Interviewer: The target is a bacterial class I SAM-dependent methyltransferase: MSQKTDGLHAVLSHPAVYDLLQNLLGARRSRARLIQDHIRPRQGDHVLDIGCGTGELFSQLPAGLRYIGFDLSQAYIEAARKRFGDRARFECMDVADYEVGQELQQKADLVLAIGILHHLDDARARSLMRTAHAALKPGGRFISLDGAYVDGQSAIAHGLISRDRGQSIRTPSAYQALAEAEFGMVKGQVRSDMLFVPYTHYIMECVR

The starting minibinder is: MSEQERYLAEAVRDAQSKGRSPKITAGAVIALYLWMLANGWDVSREGLERFADRLEDPEAREVLRRYIEELR

Co-folded model of the target and the binder:
Amino acid sequence: MSQKTDGLHAVLSHPAVYDLLQNLLGARRSRARLIQDHIRPRQGDHVLDIGCGTGELFSQLPAGLRYIGFDLSQAYIEAARKRFGDRARFECMDVADYEVGQELQQKADLVLAIGILHHLDDARARSLMRTAHAALKPGGRFISLDGAYVDGQSAIAHGLISRDRGQSIRTPSAYQALAEAEFGMVKGQVRSDMLFVPYTHYIMECVR
Amino acid sequence: MSEQERYLAEAVRDAQSKGRSPKITAGAVIALYLWMLANGWDVSREGLERFADRLEDPEAREVLRRYIEELR
């Protein structure tokens, strides 16, 4: 949806306005809470971050992790590489592709897909989770966070989510069902407190 | 009461229920306004200004007015 892209581009094309919006939304705090409450990385963990963007999550992870970020955008990957140098590895790849998963077989402690599943139709979401499962060590964990439709959510939360550019925003039960097709243990949690505005997420922790 | 006013009031109540500071509360109001505007909601600067004038918390009101000025 490129709904009124001229107005949207004017607001979002100003880097200072975009940075202010992200700060006011509480994006940095949201990532810190996700790391603390759900990701919970340990020293030496091998972490695969699917949809890493320019590496904002990596910038907040503790030191001592073996991190590989993946993104479809070559521009984002180049920016991440320039920003972080050899502190982390960044690759331009579509990790919903089984070929990438085969190269990473059973090596990861954590696979992250933060804000990714709601951009994928069911087939691609399942493929991504199958790749994540294959990449994980036994006992390793796949962590996802996505916007969700929840009964009784605030009118603001529903309105924001329904107008989000993610074309596959789902209910918790729909996210859960996709994950349970690929993982034997899936723990999900609805949270409405990740951002400073009322927005509802479903967060999954899936264990290999 | 306008649709815009209802949404902004809900954002304030949500922030207060979570114990957020007046500065964070004002920031949430502005962030919601900008997000709504970017997504084609029927919102206006005039409505935001009227909402700001009605905020009880003087610190939140002052911070919000400052943010509104920055949008010019």

Designer: Every structure and outcome here is computed by a structural model, so the effects are plausible but unmeasured.

Interviewer: The first mutant combines I24M and W35Y. Binder Ile24 touches target Phe196, while Trp35 meets the target's Leu25, Leu160, Leu195, Val197 and Tyr199. What happens?

Designer: It is predicted to bind much more weakly, with no reliable placement on the target. Tyrosine's hydroxyl may suit that greasy patch poorly, but either change could be responsible.

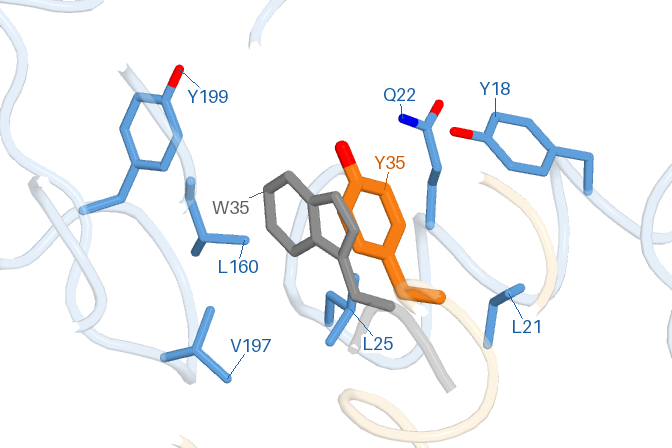
W35Y is shown with the old side chain gray, the new one orange, and target residues including Leu25, Leu160 and Tyr199 blue. Each close-up shows one of several predicted models, with close polar atoms joined by dashes; the text counts only contacts that most of the models share.

Interviewer: What about Q4L with Y67L? Binder Gln4 has no steady target contact, and Tyr67 rests against target Leu24.

Designer: Predicted affinity is far lower, and the binding position becomes uncertain. Leucine may cover Leu24 less well than the ring, though the changes aren't separated.

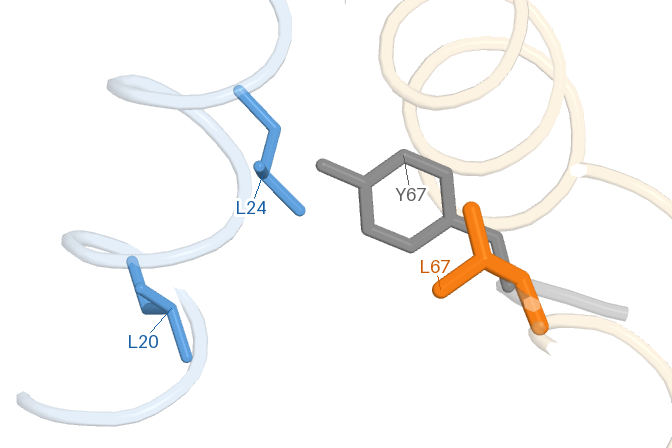
Y67L is shown beside target Leu20 and Leu24.

Interviewer: And W35Y paired with E10R? Binder Glu10 hydrogen-bonds to target Ser154 and touches Ile156.

Designer: The predicted effect is strongly negative, leaving no dependable contacts. Both mutants containing Tyr35 fare badly, which casts suspicion on it without isolating it.

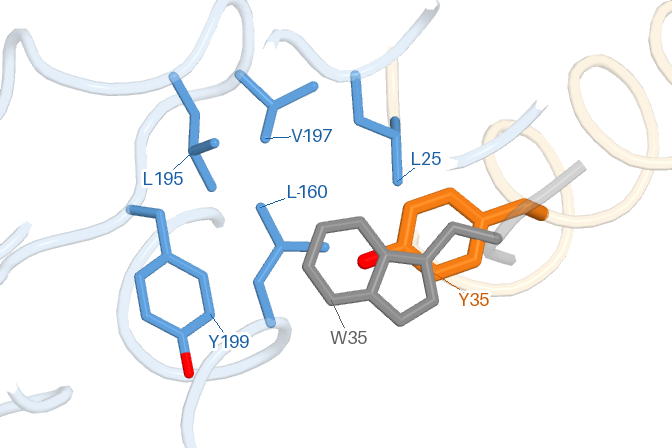
W35Y appears among target Leu25, Leu160, Leu195, Val197 and Tyr199.

Interviewer: How about D14L with I24L? Binder Asp14 lies against target Pro198, and Ile24 against target Phe196.

Designer: This mutant is predicted to bind far more weakly and has no clear docking position. Leucine removes a charge at one site and shifts the branching at the other; either might spoil the fit against this target loop.

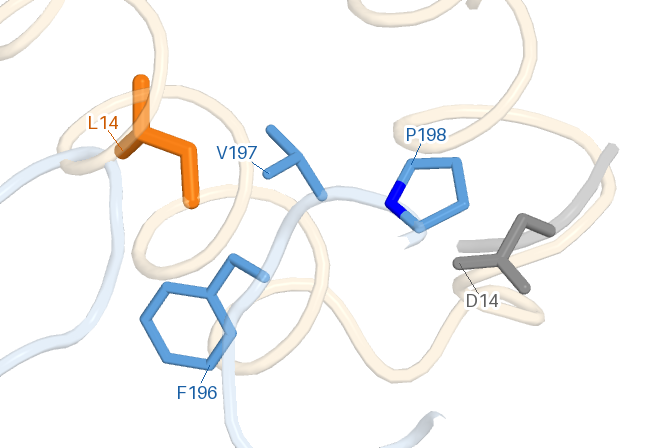
D14L is overlaid on the template's pose near target Phe196, Val197 and Pro198.

Interviewer: Suppose I24M comes with Y7L? Binder Tyr7, in the first helix, covers target Ala155 and Ile156.

Designer: Predicted affinity is much lower, with no trustworthy arrangement, so the starting design remains the template. Ile24's shape may matter, but it never changes alone, and losing the tyrosine ring could also hurt.

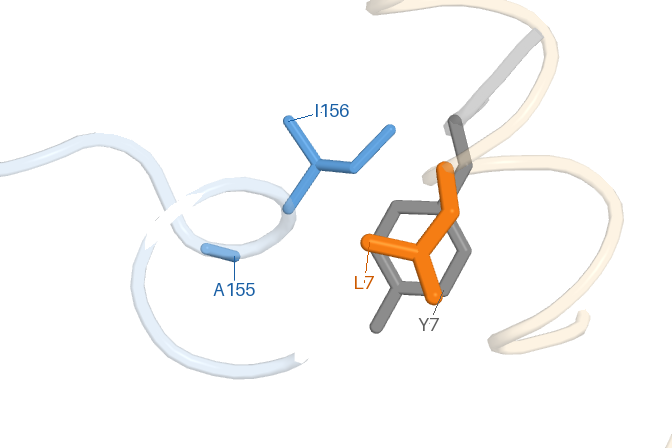
Y7L is shown next to target Ala155 and Ile156.

Interviewer: What does W35M do alone? That replaces the second-helix tryptophan in the target patch around Leu25 and Leu160.

Designer: It is predicted to bind more tightly and becomes the template. Met35 keeps target Leu25, Leu160 and Tyr199, gives up Leu195 and Val197, and gains Leu21. A flexible, nonpolar chain probably fits here more easily than a rigid ring bearing a polar group.

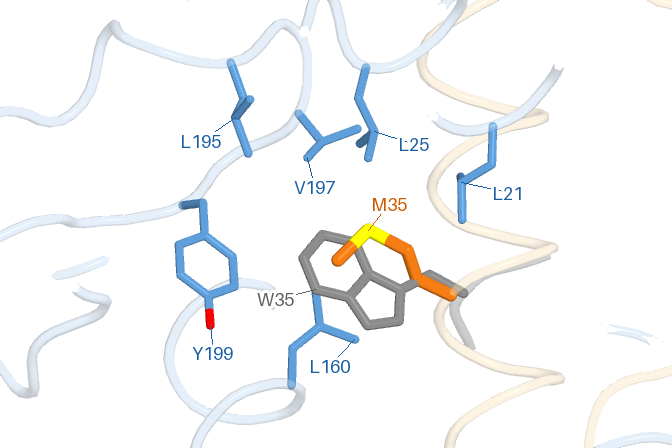
W35M appears among target Leu21, Leu25, Leu160, Leu195, Val197 and Tyr199.

Interviewer: And A28I? Binder Ala28 only grazes target Phe196 and Val197.

Designer: The predicted effect is strongly negative, and the binder has no settled position. Light contact needn't mean spare room: isoleucine may hold the helix away from the target.

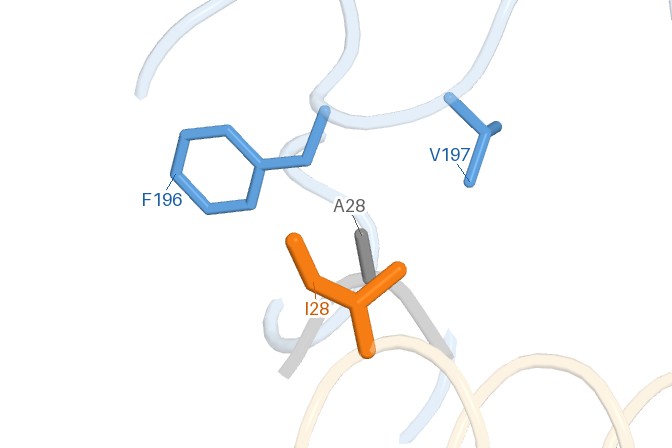
A28I is shown beside target Phe196 and Val197.

Interviewer: What about L32R, where binder Leu32 sits against target Ile156 and Leu160?

Designer: Predicted affinity is far lower, without a credible bound arrangement. The likely cost is burying a charge against hydrocarbon side chains.

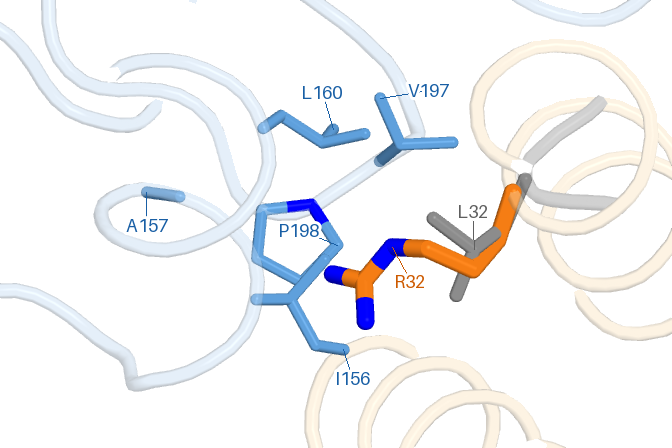
L32R is overlaid on the template's pose near target Ile156, Leu160 and Val197.

Interviewer: Take I30P with L37I. Binder Ile30 touches target Leu24, and Leu37 touches target Val11.

Designer: The mutant is predicted to bind much more weakly, and its contacts are uncertain. Proline probably disrupts the second helix, although L37I may contribute.

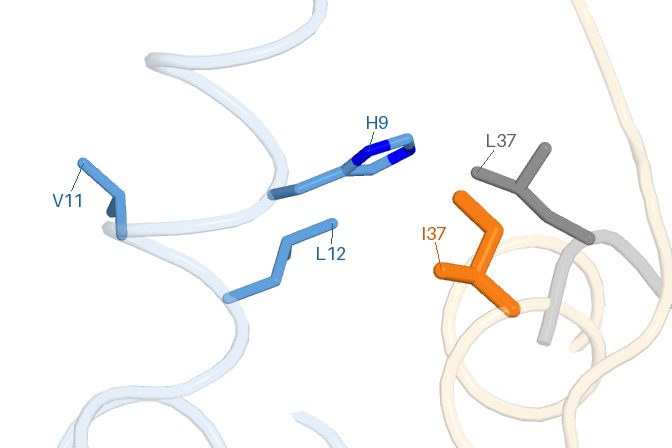
L37I appears with target His9, Val11 and Leu12.

Interviewer: And W41F? Trp41, in a binder loop, lies against target Gly159, Leu160 and Arg163.

Designer: Predicted affinity is higher, so Phe41 joins Met35 in the template. It touches the same residues, so the contacts don't explain the gain; perhaps the smaller ring sits more comfortably against that target helix.

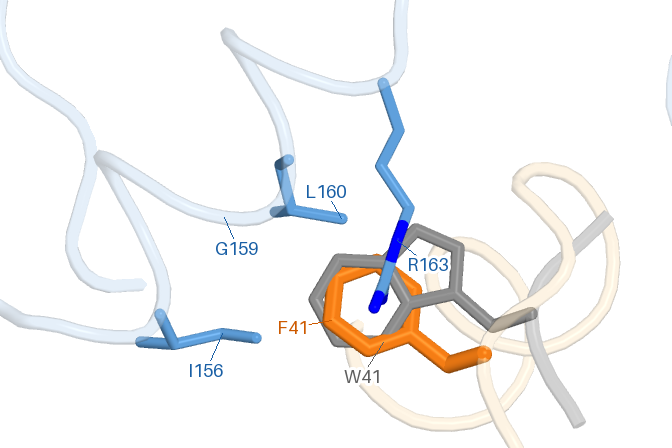
W41F is shown against target Ile156, Gly159, Leu160 and Arg163.

Interviewer: What about E10F? Binder Glu10 touches target Ser154 and Ile156, hydrogen-bonding to the serine.

Designer: The predicted effect is strongly negative, with no reliable docking. Phenylalanine cannot accept that hydrogen bond, nor can the earlier arginine, which suggests the bond is useful in this template.

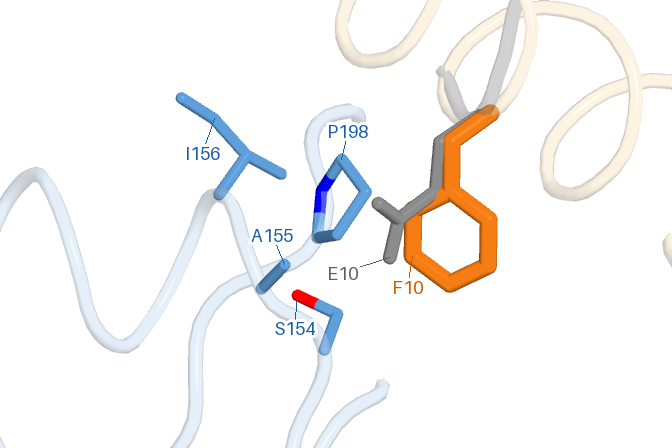
E10F is overlaid on the template's pose near target Ser154, Ala155, Ile156 and Pro198.

Interviewer: How do I30V and V63A fare together? Binder Ile30 meets target Leu24, while Val63 makes no lasting target contact.

Designer: The mutant is predicted to bind more tightly, and both changes enter the template. Val30 still meets Leu24, and Ala63 has no steady partner on the target. The contacts offer no explanation, and neither change can take the credit alone.

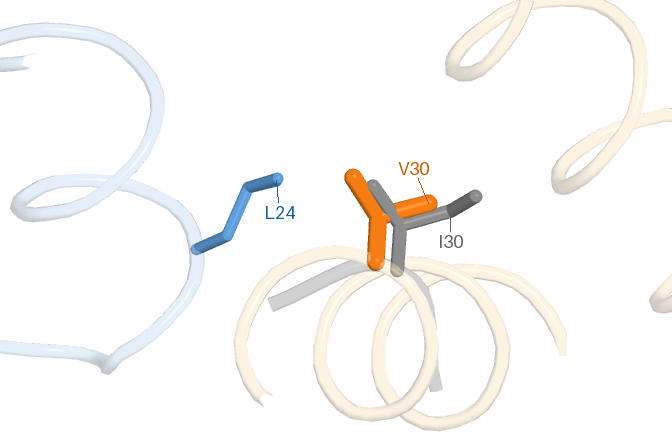
I30V is shown beside target Leu24.

Interviewer: And Q16R with L64A? Neither binder residue consistently touches the target.

Designer: The predicted effect is positive, making this the template. Neither new residue makes steady contact either, but binder Glu70 now reaches target Leu20, while binder Glu3 loses a salt bridge to target Arg163. The pair may act indirectly, by shifting how the helices sit.

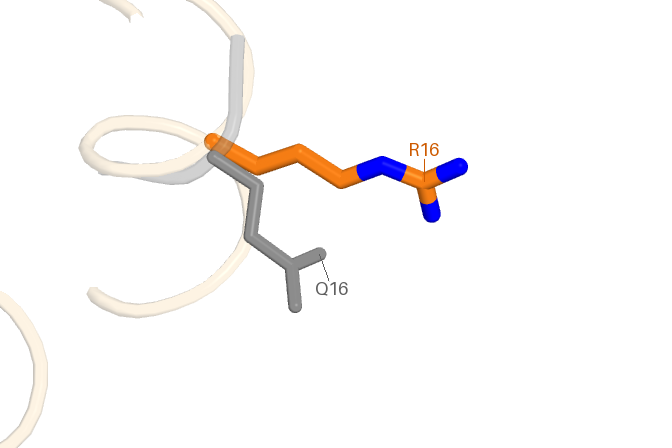
Q16R is shown with no target residue close enough to draw.

Interviewer: What about F41R? Binder Phe41 now touches target Ile156, Gly159, Leu160 and Arg163.

Designer: It is predicted to bind more weakly, so phenylalanine stays. Arg41 keeps only Arg163, putting like charges together. Binder Asn39 gains a backbone hydrogen bond to that arginine, but binder Tyr7 and Met36 lose target Ala155 and Ile156, respectively. Repulsion and lost nonpolar contact probably outweigh the new bond.

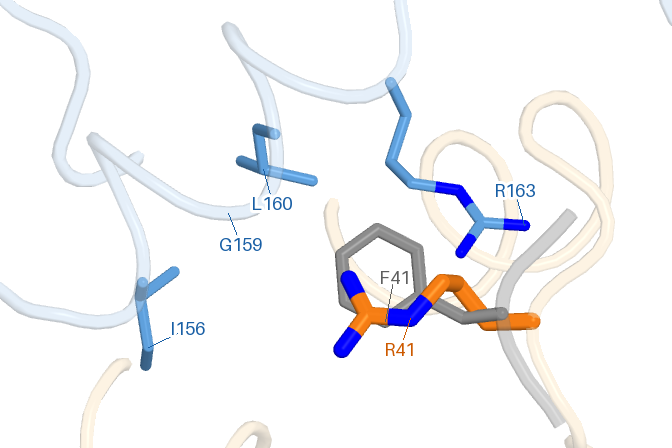
F41R appears beside target Ile156, Gly159, Leu160 and Arg163.

Interviewer: And E70M, where binder Glu70 leans on target Leu20?

Designer: Predicted affinity is about the same, and the template keeps glutamate. Methionine also touches Leu20, suggesting that a greasier side chain adds little here.

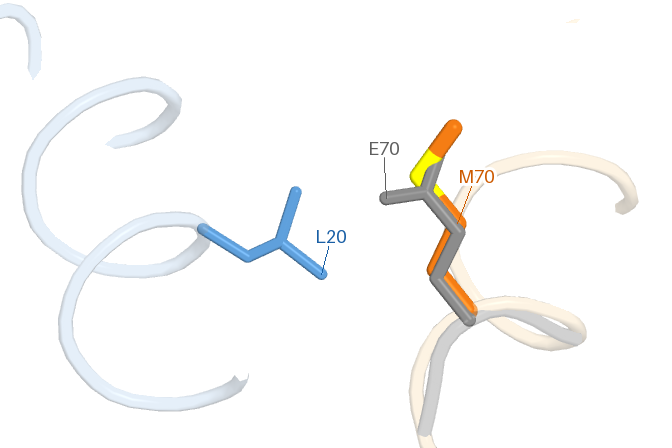
E70M is shown next to target Leu20.

Interviewer: What does G27M do? Binder Gly27 just brushes target Leu24.

Designer: The predicted effect is roughly neutral, so glycine stays. Met27 reaches target Asn23, Leu24 and Phe196, but binder Leu34 loses target Val17. The gains and the loss may cancel.

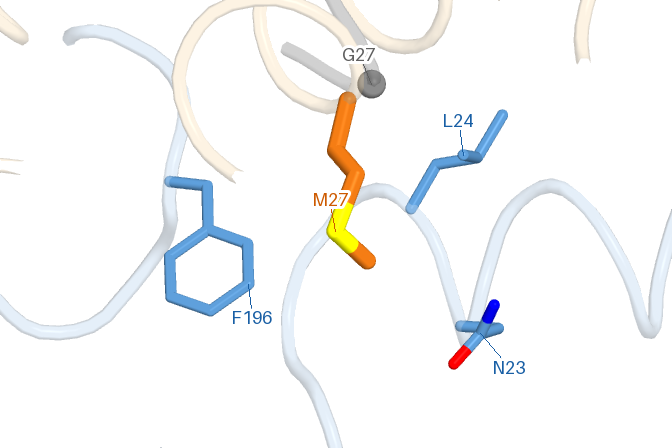
G27M appears among target Asn23, Leu24 and Phe196.

Interviewer: And R20E? Arg20, in a binder loop, rests on target Phe196, close to the like charge of target Arg29.

Designer: Predicted affinity is far lower, with no convincing placement, so arginine stays. Although reversing the charge looks attractive, arginine's contact with the aromatic ring may matter more, and glutamate might be repelled by target Asp193.

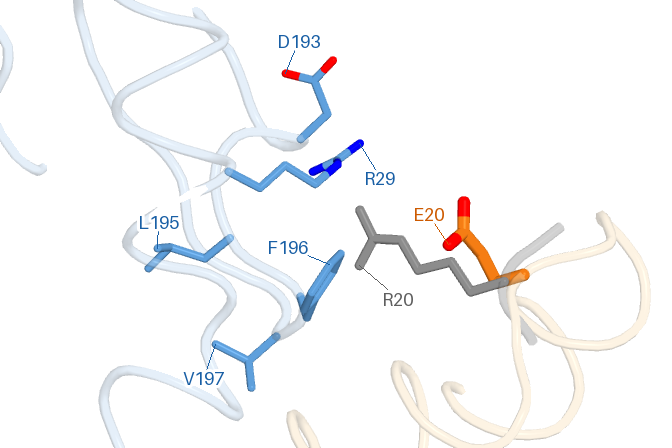
R20E is overlaid on the template's pose near target Arg29, Asp193 and Phe196.

Interviewer: Which design comes out best overall?

Designer: The one carrying Q16R, I30V, W35M, W41F, V63A and L64A, which is predicted to bind much more tightly than the start, with a confidently modelled interface: MSEQERYLAEAVRDARSKGRSPKITAGAVVALYLMMLANGFDVSREGLERFADRLEDPEAREAARRYIEELR

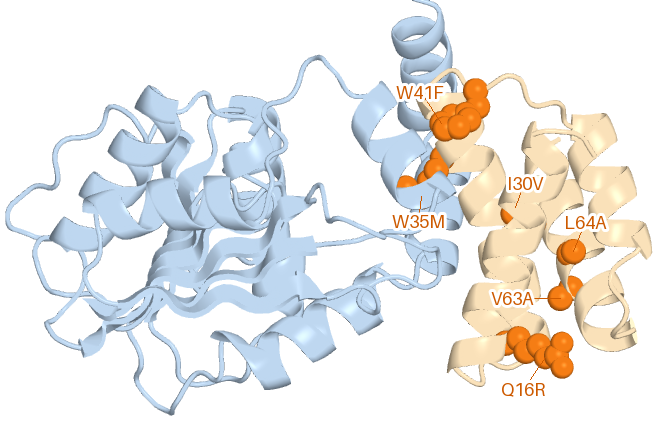
The whole final complex shows the target pale blue, the binder pale orange, and side chains that differ from the start as orange spheres.

Interviewer: So what does this target want from a binder?

Designer: The predictions favor a nonpolar second helix. Binder Val30, Ala31 and Leu34 cover the target helix bearing Leu21, Leu24 and Leu25; Leu32 meets target Ile156 and Leu160; and flexible Met35 spans target Leu25, Leu160 and Tyr199. At binder position 41, they prefer a compact aromatic ring.

Around target Phe196, they favor keeping binder Arg20, a small Ala28 and, less certainly, Ile24. In the first helix they support Glu10 beside target Ile156, though its hydrogen bond is absent from the final interface, and tentatively Tyr7 and Asp14.

They disfavor bulk at binder position 28, positive charge at 32 or 41, glutamate at 20, phenylalanine at 10, and probably tyrosine at 35 or proline within the second helix. Fit appears to count for more than side-chain size or extra contacts.